A tryptophan stands on one of the target's helices, with a glutamate and a lysine close by, so that an aromatic ring and both kinds of charge share one edge of the binding site. The target is a pyocin activator PrtN family protein from Psychrobacter, possibly a single domain of it, and the binder is a helical minibinder of 69 residues.

Target sequence: MTDTNTESILIERYQYNPLIPLKLVADDYLPEIKWETLKERARKQDLPFPVVIGGSKNRSTYHVNVKSLARWIDKVSADADKDHLSMQA

Starting binder: MSDEERAALRAFLEENLARYERNHRKVQAKVAELAAAGLPGSEEGLDNQQPDRDYAQVIRLTRERIRSL

All structures and binding changes here are computed, not measured in the laboratory. Each round makes one substitution in the binder and compares it with the reference, the best design up to that point.

## Round 1: Glu44 to Ala

Glu44, in the binder's second helix, lies near the like-charged Glu36 of the target. The change to Ala seems to hurt predicted binding. Ala44 makes no steady contact, and since removing a repulsion should help, the contacts do not explain the loss.

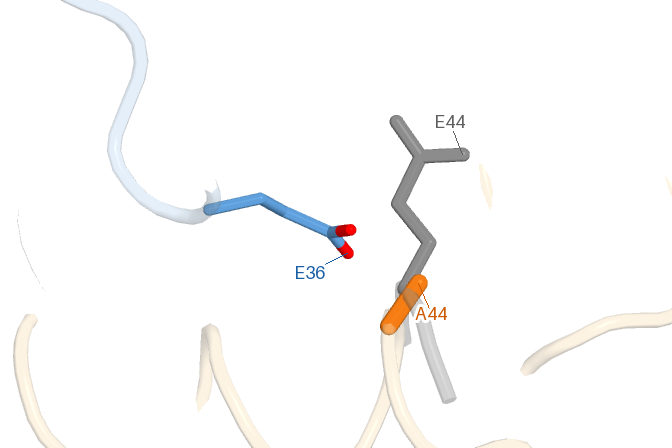
Glu44 to Ala near the target's Glu36, with the old side chain gray, the new one orange and target residues blue. In every panel, a dashed line is a polar contact in that particular model; the description keeps to bonds found in a majority of the models.

## Round 2: Arg53 to Glu

Arg53, also in the second helix, sits close to the target's positive Arg59. If we introduce Glu, we see tighter predicted binding, and the variant becomes the reference. Glu53 forms a salt bridge with Arg59, and the binder's Val58 gains contact with the target's Tyr16. Turning repulsion into attraction is the likely benefit.

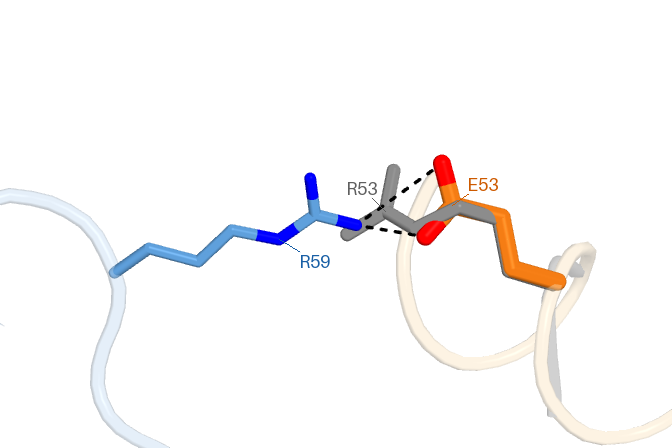
Arg53 to Glu, with the target's Arg59.

## Round 3: Leu61 to Trp

Leu61 rests against Gln15 and Tyr16 in a target loop. Carrying Trp here, the binder is predicted to bind far worse than the reference. Trp61 reaches only Gln15, and the binder's Arg65 loses its salt bridge to the target's Glu12. The large ring probably displaces this end of the helix.

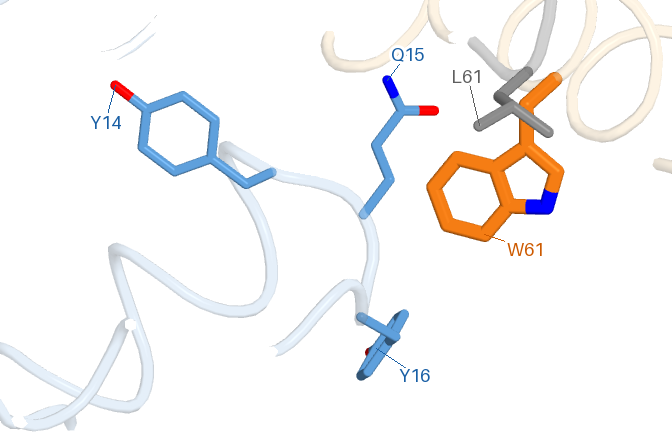
Leu61 to Trp, with the target's Tyr14, Gln15 and Tyr16.

## Round 4: Asp47 to Pro

Asp47 makes a backbone hydrogen bond to the target's Trp35 and a salt bridge with Lys39, near Glu36. In the Pro variant, predicted recognition of the target is much poorer. No reliable bound arrangement emerges. Proline removes the charge and tends to distort helices, and either effect could be responsible.

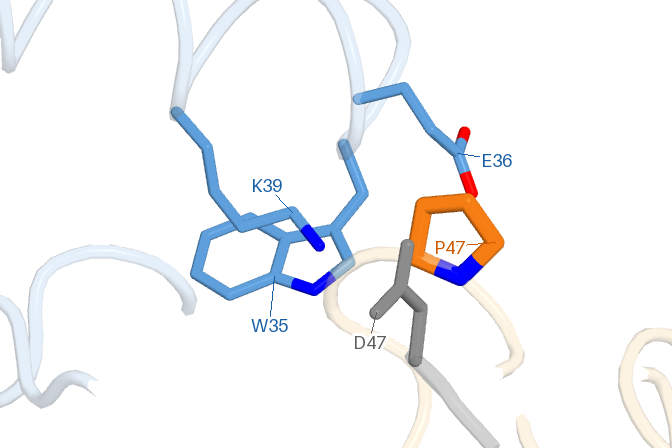
Asp47 to Pro, laid onto the reference pose, with the target's Trp35, Glu36 and Lys39.

## Round 5: Gln50 to Glu

Gln50 only grazes the target's Arg59, Ser60 and Thr61. The change to Glu seems to help predicted binding, and it joins Glu53 in the reference. Glu50 also brushes the target's Trp35 and Tyr62, while the binder's Leu9 now meets the target's Glu12. Its own contacts remain light, so attraction to Arg59 at a distance is a plausible reason.

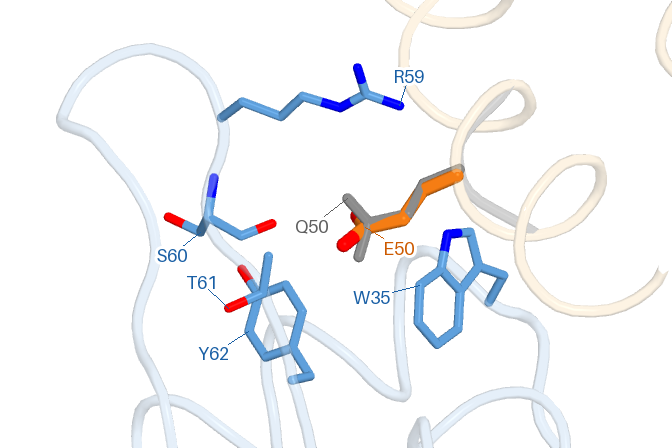
Gln50 to Glu, with the target's Trp35, Arg59, Ser60, Thr61 and Tyr62.

## Round 6: Glu53 to Ala

Glu53 pairs with the target's Arg59. With Ala in its place, we see much looser predicted binding. Ala53 has no lasting contact, and the binder's Leu9, Asn16 and Gln57 lose packing. This suggests that the gain in round 2 owes something to the acid itself, beyond the removal of arginine.

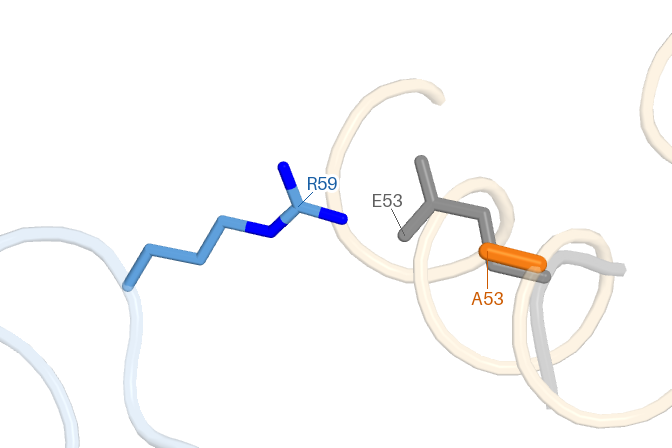
Glu53 to Ala, with the target's Arg59.

## Round 7: Glu50 to Leu

Glu50 lightly touches the target's Trp35 and the stretch from Arg59 to Tyr62. Carrying Leu, the binder falls far below the reference in predicted binding. It has no dependable pose to inspect, but a hydrophobic side chain probably suits the surroundings of Arg59 less well than Gln or Glu.

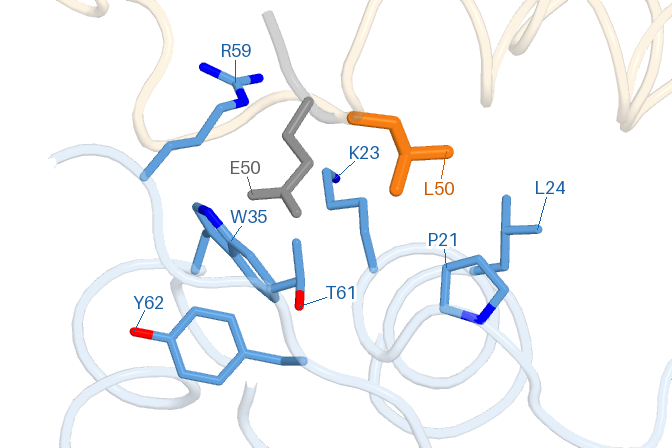
Glu50 to Leu, with the target's Pro21, Lys23, Leu24, Trp35, Arg59, Thr61 and Tyr62.

## Round 8: Arg65 to Met

Arg65, near the end of the second helix, forms a salt bridge with the target's Glu12 and lies against Gln15. In the Met variant, computed recognition is far poorer. The binder's placement becomes uncertain. Methionine is long and flexible but uncharged, which suggests that the ion pair anchors this end.

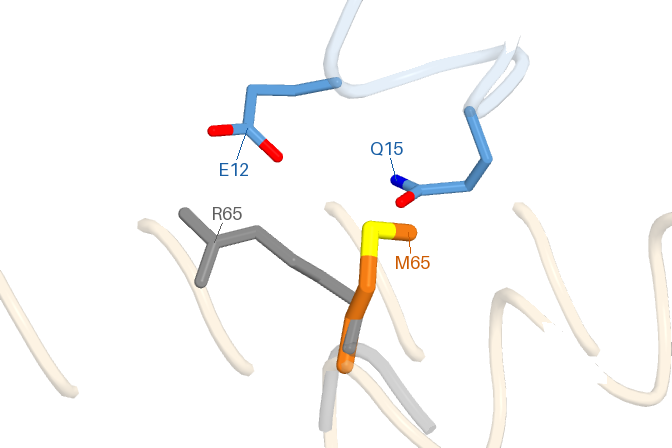
Arg65 to Met, laid onto the reference pose, with the target's Glu12 and Gln15.

## Round 9: Val58 to Thr

Val58 packs against the target's Tyr16 and Leu24. The change to Thr seems to hurt predicted binding badly. Thr58 keeps both contacts and adds a hydrogen bond to Tyr16, but the binder's Gln57 and Leu61 lose packing on that loop. The new bond may not repay the cost of burying a hydroxyl in a hydrophobic patch.

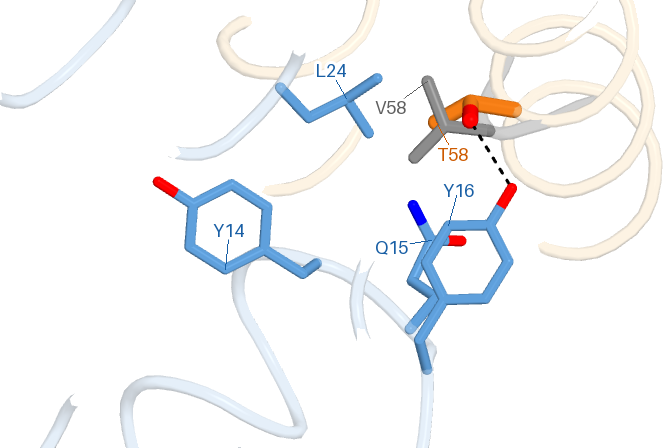
Val58 to Thr, with the target's Tyr14, Gln15, Tyr16 and Leu24.

## Round 10: Asn16 to Gln

Asn16, in the first helix, leans on the target's Arg13. If we introduce Gln, predicted binding is much looser. Gln16 merely skims Arg13 and Gln15, and the binder's Gln57 and Val58 part from the target's Tyr16. The extra methylene may shift how both helices sit.

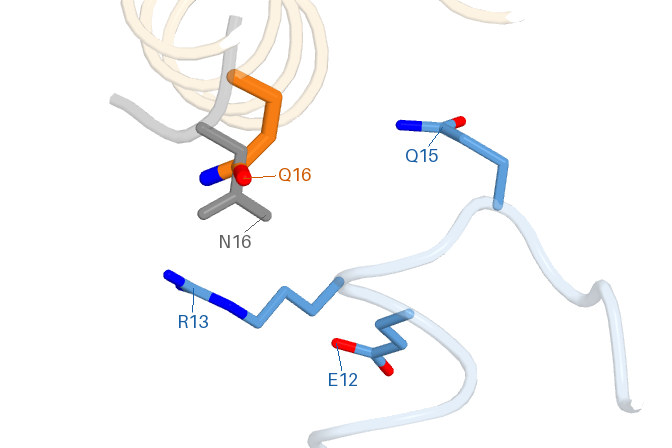
Asn16 to Gln, with the target's Glu12, Arg13 and Gln15.

## Round 11: Glu50 to Asp

Glu50 lies at the fringe of the target's Arg59 loop. Carrying Asp, the binder is expected to bind far worse than the reference. No trustworthy pose is found. Because the charge is unchanged, the shorter reach or lower helix propensity of aspartate is the likelier cause.

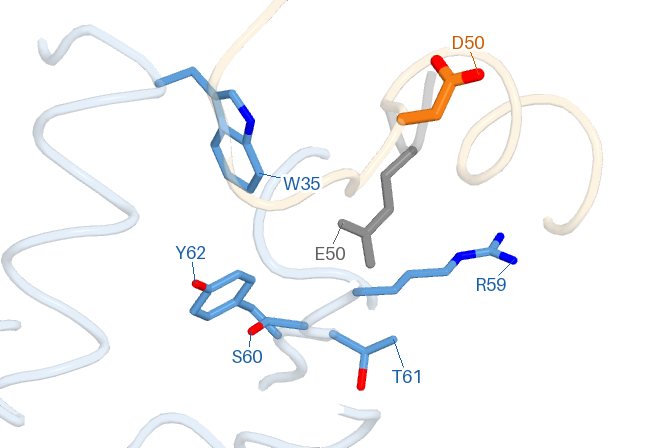
Glu50 to Asp, with the target's Trp35, Arg59, Ser60, Thr61 and Tyr62.

## Round 12: Leu61 to Phe

Leu61 contacts the target's Gln15 and Tyr16. In the Phe variant, modelled recognition is much poorer. Phe61 hardly reaches Gln15, and the binder's Glu53 loses its bridge to the target's Arg59. Taken with Trp, this suggests that a rigid ring fits the loop less well than leucine.

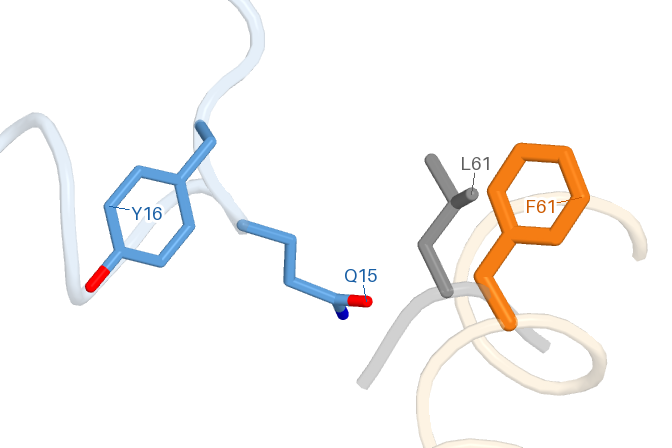
Leu61 to Phe, with the target's Gln15 and Tyr16.

## Round 13: Leu9 to Gln

Leu9, in the first helix, packs against the target's Glu12. The change to Gln seems to do substantial harm to predicted binding. Gln9 finds no steady partner, and the binder's Asn16, Gln57 and Leu61 lose contacts too. Leucine may both cover the hydrocarbon part of Glu12 and help hold the binder's helices together.

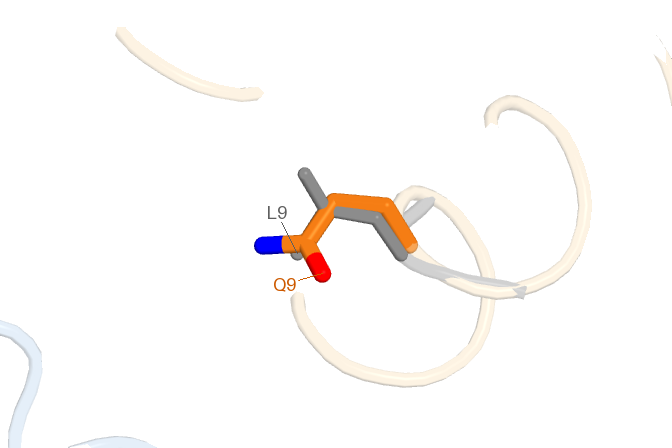
Leu9 to Gln, with the reference laid onto the new pose and no target residue near enough to draw.

## Round 14: Glu53 to Ser

Glu53 is salt-bridged to the target's Arg59. If we introduce Ser, we see far looser predicted binding. The complex cannot be modelled with confidence. Like alanine, serine is short and neutral, so a hydroxyl apparently cannot stand in for the carboxylate.

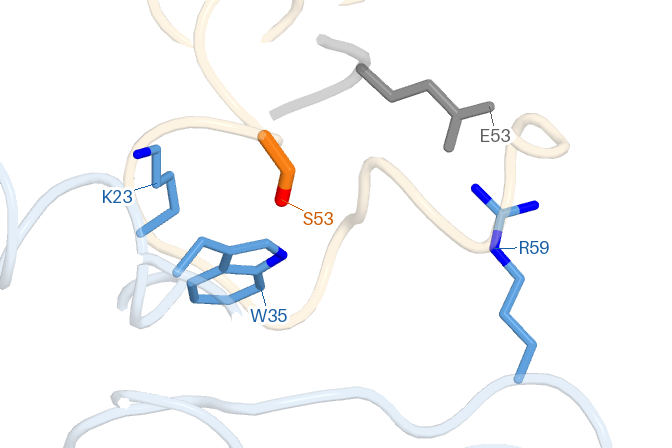
Glu53 to Ser, laid onto the reference pose, with the target's Lys23, Trp35 and Arg59.

## Round 15: Pro51 to Phe

Pro51, within the second helix, packs against the target's Lys23 and Trp35. Carrying Phe, the binder is predicted to bind far better, and this variant becomes the reference. Phe51 keeps the same partners, probably covering the indole and the lysine's hydrocarbon stem more fully, and removing proline may relax the helix.

Other contacts rearrange. The binder's Glu43 gains a salt bridge to the target's Lys39, and its Phe12 reaches the target's Ile9. The binder's Asn16 leaves the target's Arg13, and Glu53 gives up its bridge to Arg59, which now pairs with the binder's Asp47 and Glu50.

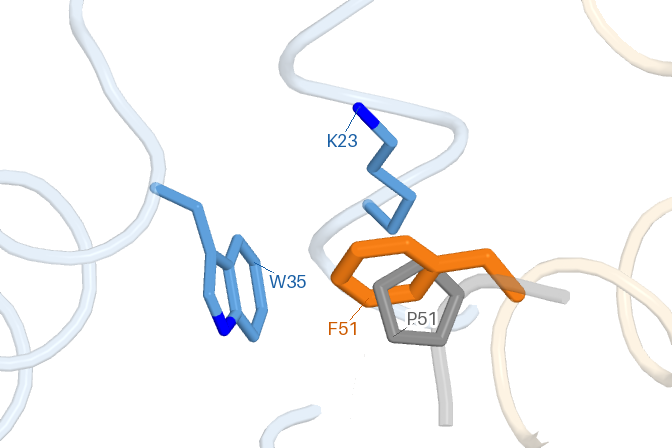
Pro51 to Phe, with the target's Lys23 and Trp35.

## Round 16: Asp54 to Leu

Asp54 lies against the target's Pro21 and Leu24. In the Leu variant, predicted recognition is poorer. Leu54 keeps both contacts and adds Lys23, but the binder's Val58 leaves the target's Leu24, and its Leu46 leaves Arg59. The bulkier side chain may gain contact at its neighbours' expense.

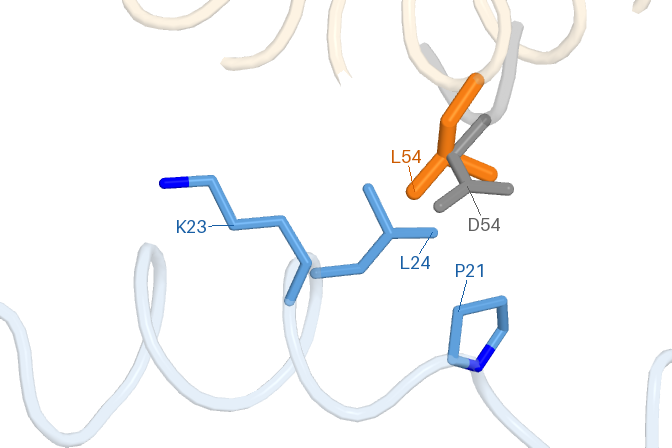
Asp54 to Leu, with the target's Pro21, Lys23 and Leu24.

## Round 17: Glu15 to Asp

Glu15, in the first helix, has no steady contact with the target. The change to Asp seems to do next to nothing to predicted binding, and the reference stands. Asp15 likewise has no partner, which probably explains the tolerance.

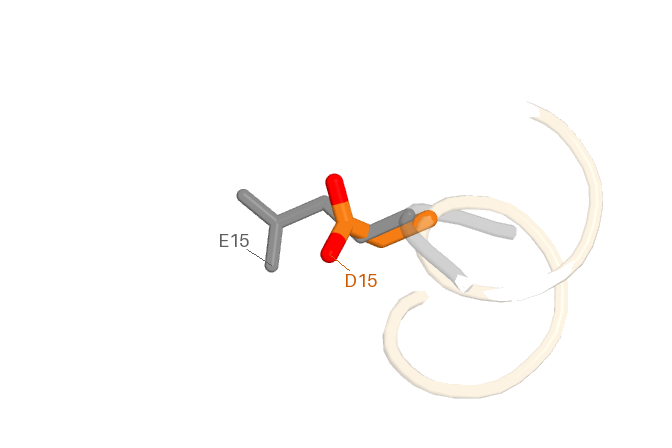
Glu15 to Asp, with no target residue near enough to draw.

## What the target asks of a binder

The best design carries Arg53 to Glu, Gln50 to Glu and Pro51 to Phe. It is predicted to bind far better than the starting design, with a confidently modelled interface.

Final binder: MSDEERAALRAFLEENLARYERNHRKVQAKVAELAAAGLPGSEEGLDNQEFDEDYAQVIRLTRERIRSL

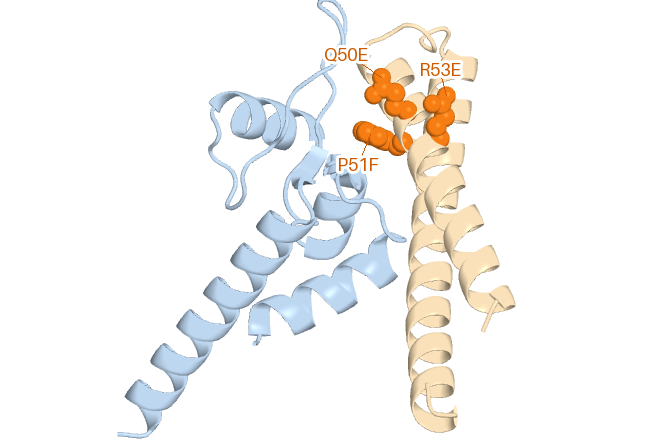
The final complex, with the target pale blue, the binder pale orange and the changed side chains as orange spheres.

The predictions favor an aromatic ring at binder position 51, against the target's Trp35 and Lys23, with acids around it. The binder's Glu43 and Asp47 meet the target's Lys39, while Asp47 and Glu50 meet Arg59. Glutamate is also preferred at position 53, although the alternatives were tested only before Phe51 rearranged these pairings.

Farther along, the predictions favor modest side chains: the binder's Asp54 and Val58 on the target's Leu24, and its Leu61 on Gln15. They also favor keeping the binder's Leu9 and Arg65 against the target's Glu12, along with its Asn16 and Glu44. The binder's Phe12, Arg19, Tyr20, Leu46 and Tyr55 complete the modelled interface but are untested.

The substitutions to avoid, on these predictions, are proline at 47, leucine or aspartate at 50, a positive or small neutral residue at 53, leucine at 54, a hydroxyl at 58, an aromatic ring at 61 and loss of the charge at 65. As positions 54 and 58 illustrate, an added contact can be a poor trade when neighbouring residues lose theirs.